# Editing a helical minibinder against Abitram

The starting design is a 70-residue helical minibinder that rests mainly on its second helix. The target is the protein Abitram from Spirurina, possibly just one domain of it.

Target sequence: MMHCSLVDREYKRYILKDNSDLCYLRHASGVVVVTLNKNHEAFEKGVKSVEWQTKNSKGVDRSKNKVRGRSKKGGLILHPDTKLCAIRCIDDSVYTLRAGIRALLIEVNDRLRHTPNLICSSPENRGFIAILMPLSNEKNSALIEL

Starting binder: MSEEDLTEEEKEFLKFLEKNYKKIVKYAKKLTDDPEEVESMANQFIAIFFFVFLANPKKAKKLIKELEKQ

The predicted pose of the binder on its target:
């Protein structure tokens, strides 16, 4: 390793014990940036679209109106099973990516809407998936440091 | 931080954040009286703003300007 990125210097990398689809980059401040795990099958297939789950079960898309996702006043709370997004690969296979942890959703990377390939080509930079703030009990045993 | 992984605009944004650290701390002090929480919140904002900048530079700059109005 000849160069250290910002992520290498300021973040620790985690995955879920039972689901390695996502990597969780944890900053010392507690902020978590979610990326596609580099071992995910989609890296070989190529991703042609990222479909955000920005609507609740009632179908209202609140993230595009006036309640942008970085709300300090009660943005969307994610539970481990909450669908974060779906990625569609070039061969039309689809992978559902779930939040994996209980957290406040701070921001989704809207750049992936227009440039979905970034999720694989630049996962820890311009292709990150989302910014989360973990809620209480973020120390559960489900996350394993890489 | 590897500067080879960042564009010149991203490097400039990081310099902007560093120059505005005191403003970020001042804003955090409005949210809590605990000195350790102030530092933690300021670091949270810095981490968030950088990745928001990677996703949407215009939005990141707008958010910093809104911090200054507070």
């Amino acid at each position: 390793m000849m160069h250290c990125s910002l992520v290498d210097r300021e973040y620790k990398r985690y995955i879920l014990k039972d689901n390695s689809d996502l990597c969780y980059l944890r900053h010392a401040s507690g902020v978590v940036v979610v990326t596609l795990n580099k071992n995910h099958e989609a890296f070989e297939k190529g991703v042609k679209s990222v479909e955000w789950q920005t609507k609740n079960s009632k179908g209202v898309d609140r993230s595009k109106n006036k309640v942008r996702g970085r709300s300090k006043k009660g943005g969307l709370i994610l539970h481990p099973d909450t669908k974060l997004c779906a990625i569609r690969c070039i061969d039309d296979s689809v992978y559902t990516l779930r939040a994996g942890i209980r957290a406040l959703l701070i921001e989704v990377n809207d750049r992936l809407r227009h440039t979905p390939n970034l999720i694989c080509s630049s996962p820890e930079n311009r292709g990150f998936i989302a910014i989360l703030m973990p809620l209480s009990n973020e120390k559960n045993s489900a996350l394993i440091e890489l | 931080m590897s500067e080879e992984d960042l564009t010149e605009e991203e490097k400039e944004f990081l310099k902007f954040l560093e120059k505005n650290y005191k403003k970020i701390v001042k804003y955090a002090k409005k949210l809590t009286d605990d000195p350790e929480e102030v530092e933690s919140m300021a670091n949270q904002f810095i981490a968030i703003f950088f990745f928001v900048f990677l996703a949407n530079p215009k939005k990141a700059k707008k958010l910093i300007k809104e911090l200054e109005k507070q």

Binder Gln44, Ala47, Ile48 and Phe51 lie across a largely hydrophobic set of target strands that includes Val31, Val33, Ile106 and Ile131. Binder Phe50 touches target Leu6, Ala55 meets target Phe128, and Lys59 in the third helix forms a salt bridge with target Glu107.

Every structure and binding outcome here comes from a prediction model, not from measurement. Each round edits the parent, meaning the best design so far.

## Round 1: Met1Asn and Thr7Gln

Both edits fall in the binder's N-terminal loop, where Met1 touches target Leu6 and Thr7 has no steady partner. With the pair, the complex is predicted to form more readily, and this becomes the parent.

Asn1 makes no lasting contact, while Gln7 hydrogen-bonds to target His3. The pose also shifts, bringing new salt bridges from the third helix and losing some second-helix contacts, so neither edit can take the credit alone.

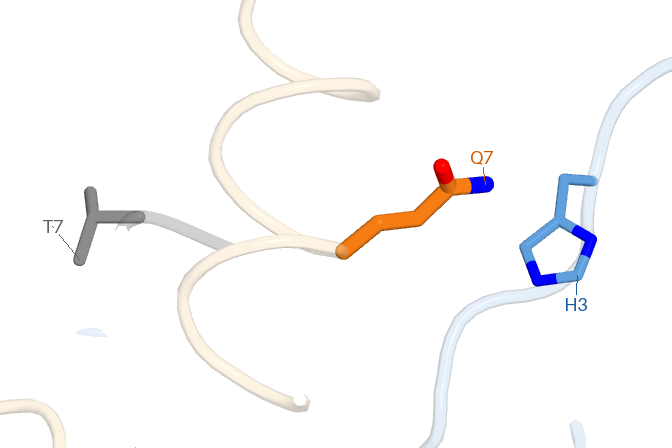
Thr7Gln beside target His3, with the old binder laid onto the new pose, the old side chain gray, the new one orange and target residues blue. Here and below, any dashes link polar atoms that lie close in one sampled model; a bond that most other predictions lack is treated as absent in the text.

## Round 2: Glu8Pro

Glu8, in the binder's first helix, has no steady target contact. The proline variant performs better than the parent in the prediction and replaces it.

Pro8 makes no contact either, but binder Leu6 now packs against target Leu6 and Arg9, and binder Glu9 reaches target Asn125, although Gln7 loses its hydrogen bond. Proline often suits the start of a helix, so it may help by organizing this segment.

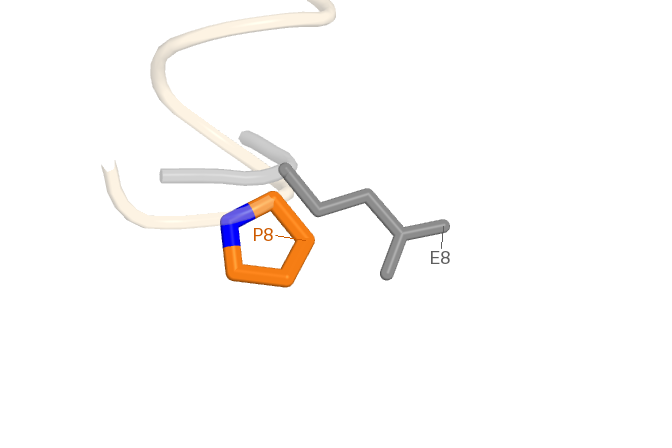
Glu8Pro, with no target residue close enough to draw.

## Round 3: Glu66Thr

In the current parent, Glu66 of the third helix has no stable partner on the target. With threonine here, predicted binding stays about as before, so the parent stands.

Thr66 is also free of contacts. A salt bridge from binder Lys59 to target Asp110 disappears, apparently at little cost.

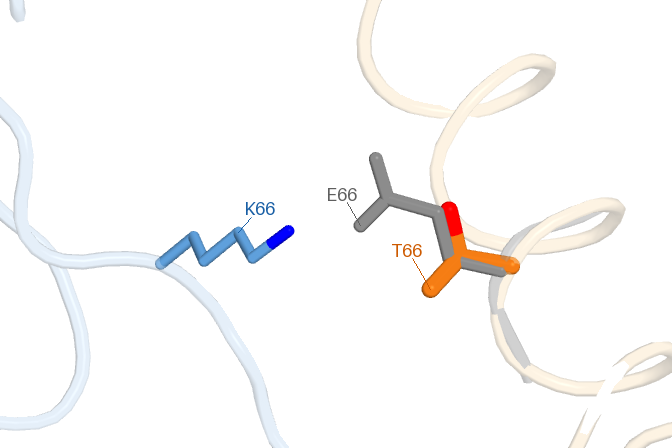
Glu66Thr with target Lys66.

## Round 4: Met41Ile and Asn43Ser

On the second helix, Met41 has no steady contact and Asn43 only grazes target His27 and Ser29. After both edits, the complex is expected to form about as readily, and the parent is kept.

Ile41 stays out of contact and Ser43 grazes the same residues, which suggests that both positions are peripheral.

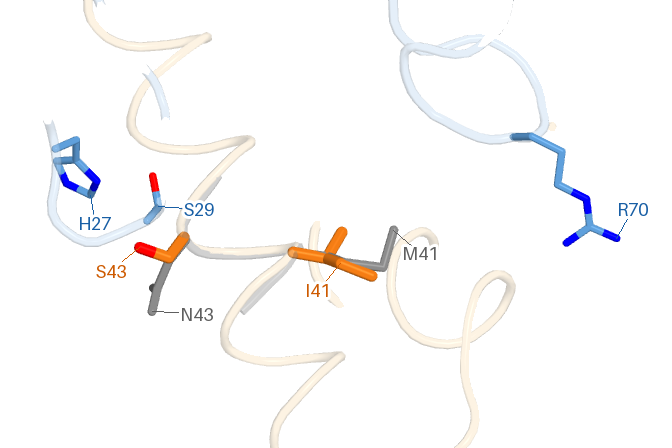
Met41Ile and Asn43Ser with target His27, Ser29 and Arg70.

## Round 5: Asn1Met and Asp5Glu

Binder Asn1 by now has a backbone hydrogen bond to target Arg9, while Asp5 brushes target His3, Cys4 and Arg9. The variant is predicted to perform on par with the parent and is set aside.

Met1 packs against Arg9 instead, and Glu5 brushes only His3. This looks like one modest loop contact traded for another.

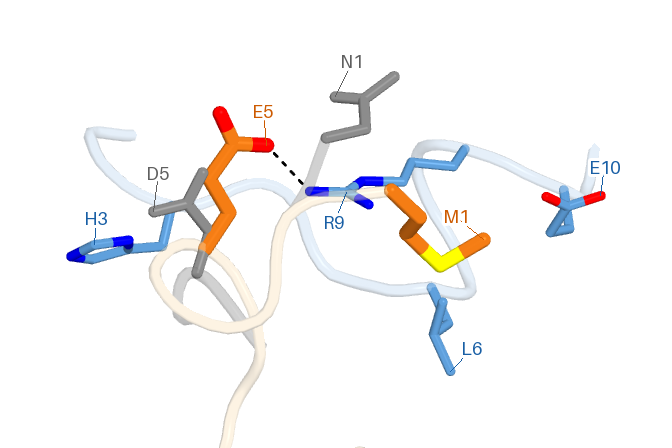
Asn1Met and Asp5Glu with target His3, Leu6, Arg9 and Glu10.

## Round 6: Leu14Asp

Leu14, on the first helix, makes only glancing contact with target Leu6. With aspartate in its place, modelled binding is about unchanged, and the parent stays.

Asp14 has no steady contact. Binder Leu6 and Glu9 lose packing, while binder Glu10 gains a salt bridge to target Arg9, which may compensate.

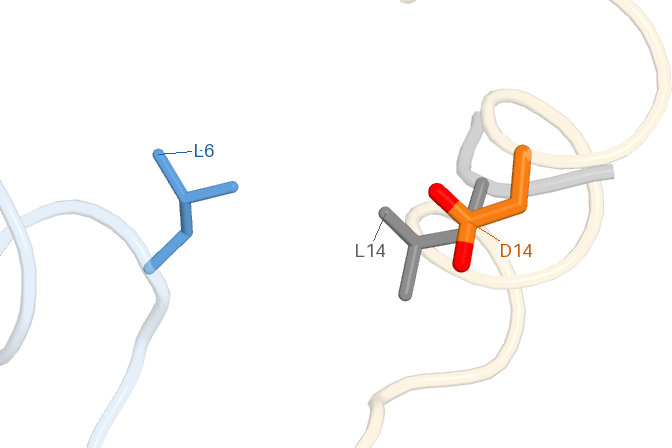
Leu14Asp with target Leu6.

## Round 7: Ala47Trp

Ala47 on the second helix sits against target His27 and Val31. If it becomes tryptophan, the complex is predicted to form about as readily, so the edit is not carried forward.

Trp47 packs against target Glu10, Tyr11 and His27 and hydrogen-bonds to His27, but both it and binder Gln44 lose touch with Val31. There seems to be room for the ring, without a net benefit.

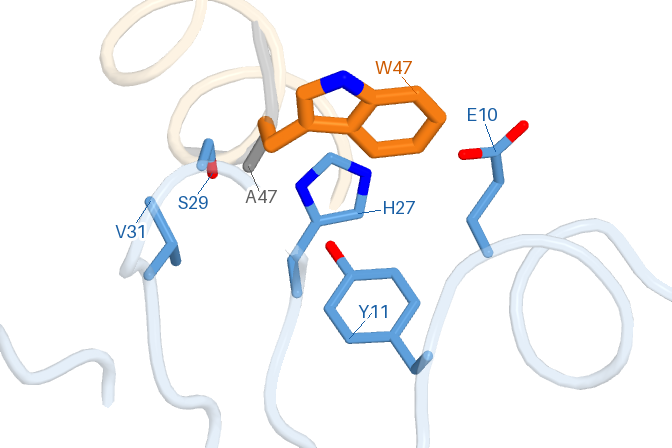
Ala47Trp with target Glu10, Tyr11, His27, Ser29 and Val31.

## Round 8: Glu3Asp and Phe50His

Binder Glu3, in the N-terminal loop, has no steady partner, and Phe50 on the second helix packs against target Leu6 and Tyr11. This variant outperforms the parent in the prediction and takes over.

Asp3 forms a salt bridge with target Arg9. His50 keeps the Leu6 contact and hydrogen-bonds to Tyr11, as a polar ring can and phenylalanine's cannot. Binder Phe13 and Leu14 also close on target Leu6. Either edit, or both, could explain the gain.

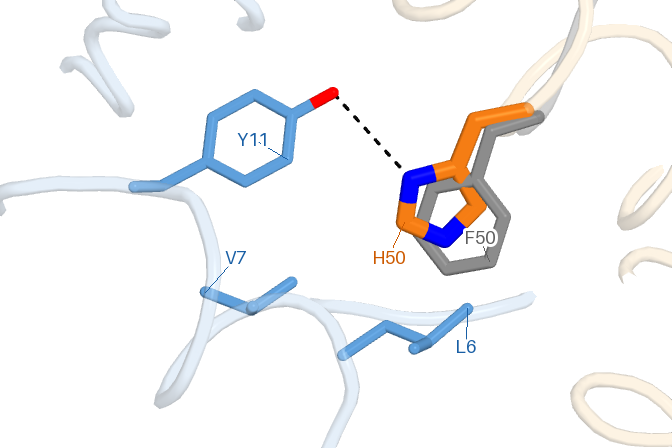
Phe50His with target Leu6, Val7 and Tyr11.

## Round 9: Glu10Asp and Ala47Pro

Binder Glu10 touches target Ser5 and Leu6 and hydrogen-bonds to the latter's backbone, while Ala47 rests on target His27 and Val31. With both changed, predicted binding is much as before, and the parent remains.

Asp10 keeps its hydrogen bond, and Pro47 adds contact with target Tyr11. The binder's loop gains backbone bonds to target Cys4, perhaps offsetting the packing that binder Ile48 and Phe51 lose on the strands.

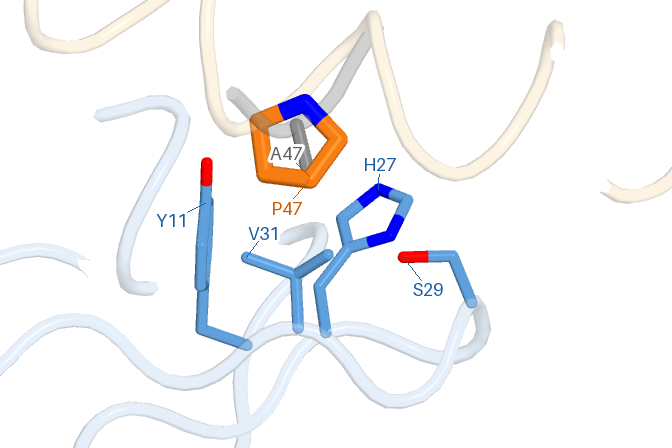
Ala47Pro with target Tyr11, His27, Ser29 and Val31.

## Round 10: His50Phe and Phe51Tyr

Binder His50 touches target Leu6 and hydrogen-bonds to Tyr11, and Phe51 nestles among target Val7, Tyr11, Val33, Glu124, Phe128 and Ile131. With these edits, the complex is expected to form less readily, so both are dropped.

Phe50 has no hydrogen bond to Tyr11. Tyr51 gains one to the backbone of Glu124 but leaves Val7, and binder Asp3 loses its salt bridge. The cost could lie in those lost polar contacts or in pushing a hydroxyl into a mostly hydrophobic pocket.

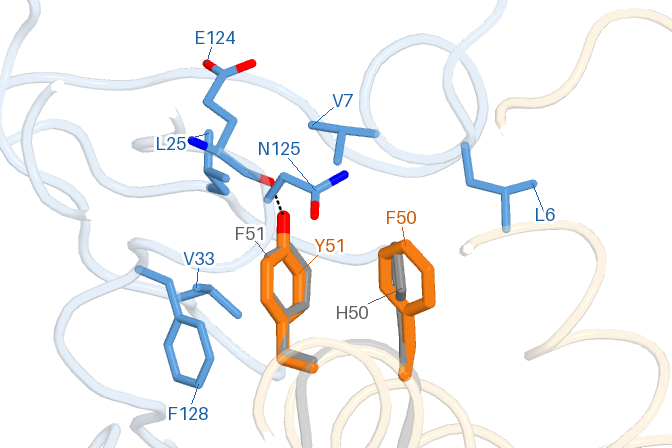
His50Phe and Phe51Tyr with target Leu6, Val7, Leu25, Val33, Glu124, Asn125 and Phe128.

## Round 11: Asn1Asp and Phe51Val

Binder Asn1 now only skims target Arg9, while Phe51 occupies the pocket between target Tyr11 and Phe128. The variant is predicted to perform far worse than the parent and is discarded.

Asp1 skims Arg9 just as before. Val51 retains target Val33, Phe128 and Ile131 but no longer reaches Val7, Tyr11 or Glu124. An underfilled pocket is the likelier cause, though the edits are not separated.

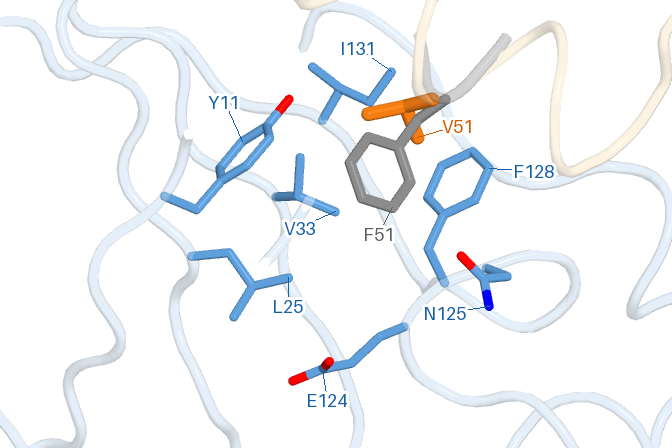
Phe51Val with target Tyr11, Leu25, Val33, Glu124, Asn125, Phe128 and Ile131.

## Round 12: Val52Phe and Ala55Ser

Late in the second helix, Val52 touches target Glu107, and Ala55 packs against target Phe128 with a backbone hydrogen bond to Arg111. With both replaced, modelled binding is far looser, and the parent is retained.

Phe52 adds contact with target Phe128 and Ile131, and Ser55 adds Asn125. These extra contacts do not explain the drop, though crowding around Phe128 is possible.

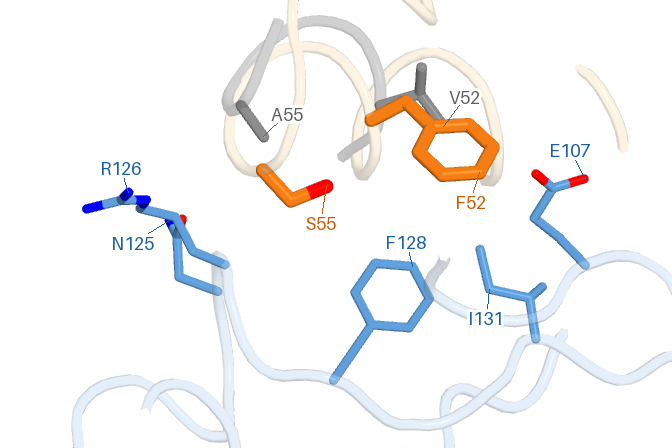
Val52Phe and Ala55Ser with target Glu107, Asn125, Arg126, Phe128 and Ile131, the old binder laid onto the new pose.

## Round 13: Phe13Lys and Gln44Ile

Binder Phe13 rests on target Leu6, and Gln44 spans target Ser29, Val31 and Met133. After both edits, the complex is predicted to form far less readily, so neither is kept.

Lys13 hardly reaches Leu6, Ile44 loses Ser29, and several contacts near the binder's N-terminus vanish. Lysine is probably a poor cover for a leucine, but the branched isoleucine may share the blame.

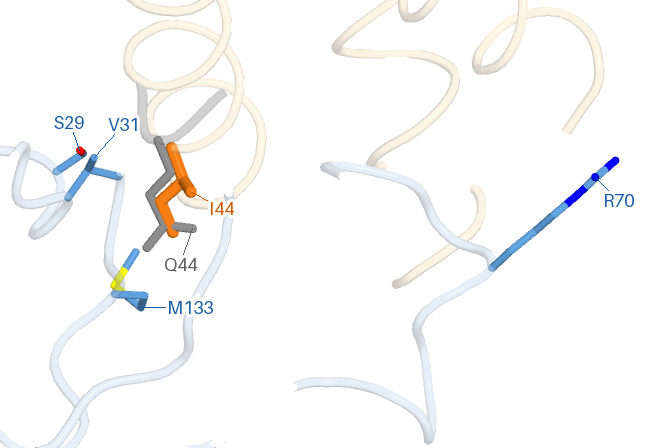
Gln44Ile with target Ser29, Val31, Arg70 and Met133.

## Round 14: Asp3Tyr and Phe51Leu

Binder Asp3 pairs with target Arg9, and Phe51 sits in its pocket beside target Tyr11. This variant fares far worse than the parent in the prediction and is dropped.

Tyr3 has no steady contact, Leu51 holds only target Val33 and Phe128, and binder His50 loses its hydrogen bond. As with valine, hydrophobicity alone seems insufficient at position 51, although the missing salt bridge may also matter.

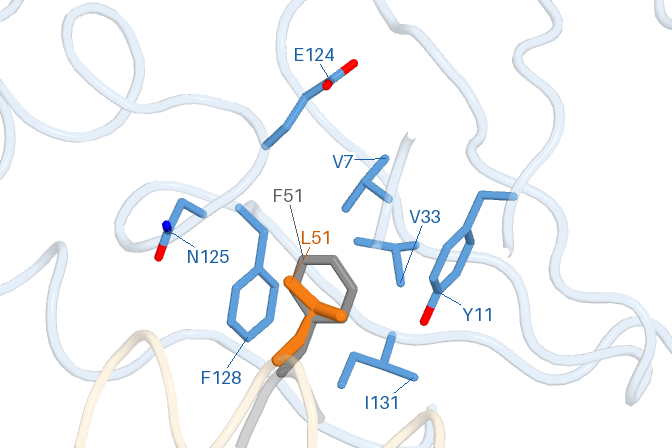
Phe51Leu with target Val7, Tyr11, Val33, Glu124, Asn125, Phe128 and Ile131.

## Round 15: Ala55Trp

Binder Ala55 lies against target Phe128, its backbone bonded to target Arg111. With tryptophan here, the binder is predicted to hold the target far more loosely, and the parent stands.

Trp55 keeps both contacts, hydrogen-bonds to target Asn109 and reaches Arg126. However, binder Val52 leaves target Glu107, and Asp5 and Leu14 lose their contacts too. The bulky ring probably disturbs how the whole binder sits.

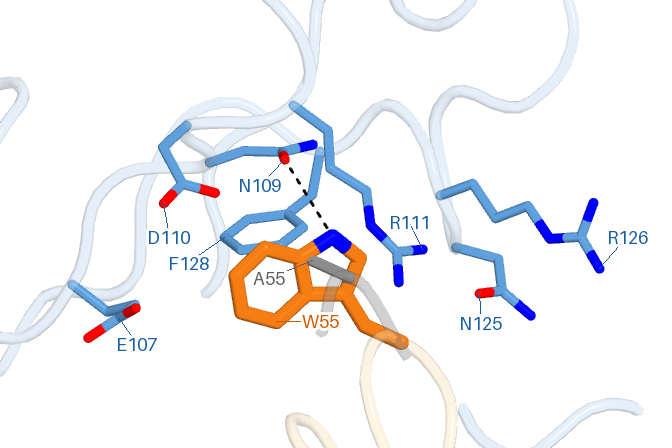
Ala55Trp with target Glu107, Asn109, Asp110, Arg111, Asn125, Arg126 and Phe128.

## Round 16: Tyr27Arg

Tyr27 on the first helix lightly brushes target Arg70 and Ser71. If it becomes arginine, the complex is expected to form about as readily, leaving the parent in place.

Arg27 has no steady contact, suggesting that the tyrosine contributes little.

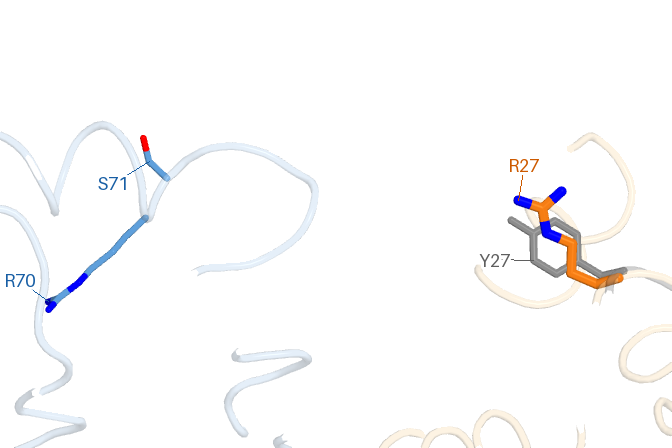
Tyr27Arg with target Arg70 and Ser71.

## Round 17: Ile48Phe

Binder Ile48 packs against target Val31, Arg70, Ile106 and Ile131. The phenylalanine variant is predicted to perform on par with the parent and is not adopted.

Phe48 keeps Ile106 and picks up Glu107 while leaving the others. This site seems to accept either hydrophobic shape.

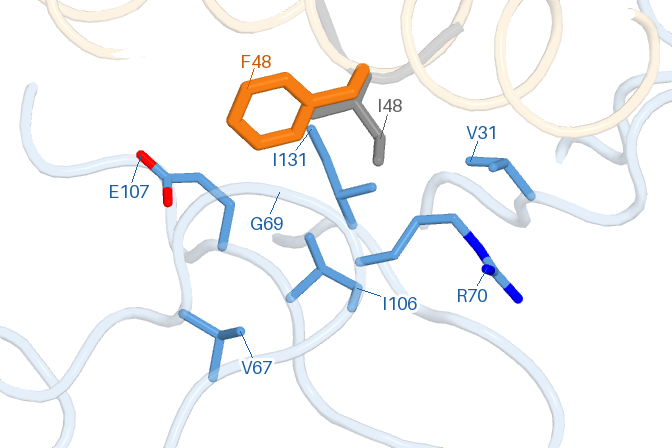
Ile48Phe with target Val31, Val67, Gly69, Arg70, Ile106, Glu107 and Ile131.

## Round 18: Ser2Glu

Binder Ser2 hydrogen-bonds to target Arg9 through its backbone. With glutamate here, computed binding is about the same, and the parent is kept.

Glu2 makes the same bond without adding a salt bridge, so the side chain probably matters little.

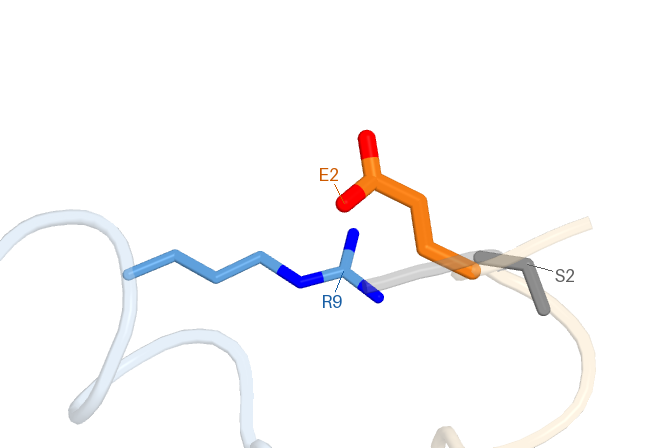
Ser2Glu with target Arg9.

## What Abitram wants from a binder

The best design is the round 8 variant, carrying Met1Asn, Glu3Asp, Thr7Gln, Glu8Pro and Phe50His. It is predicted to bind far better than the start, with a confidently modelled interface.

Final binder: NSDEDLQPEEKEFLKFLEKNYKKIVKYAKKLTDDPEEVESMANQFIAIFHFVFLANPKKAKKLIKELEKQ

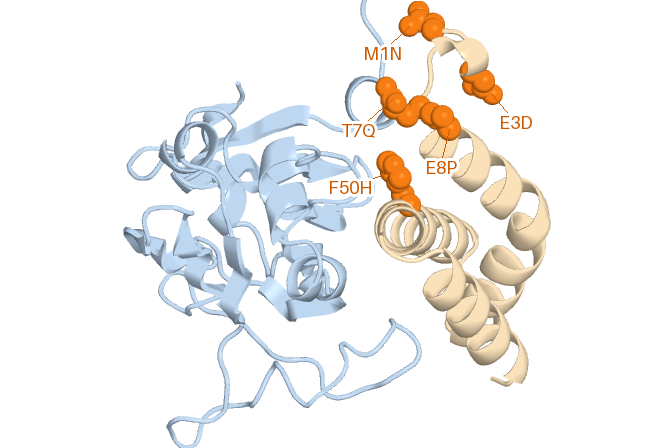
The final complex, with the target pale blue, the binder pale orange and side chains that differ from the start as orange spheres.

The predictions favor a second helix anchored by Phe51, with hydrophobic packing at position 48, a compact Val52 and Ala55, and Gln44 over the target's strands. Every variant replacing Phe51 does worse, though each carries another edit. Beside it, they favor histidine at position 50, able to hydrogen-bond to target Tyr11.

Near the binder's N-terminus, they favor Pro8, an aspartate at position 3 facing target Arg9, and hydrophobic cover for target Leu6 from binder Leu6 and Phe13. Of these, only the proline is tested alone. Binder positions 2, 14, 27, 41, 43, 47 and 66 tolerate the replacements tried.

The main things to avoid are bulk at position 55 and, less certainly, a smaller side chain at 51 or the pairs Val52Phe with Ala55Ser and Phe13Lys with Gln44Ile. On this surface, extra contacts alone do not mean better predicted binding.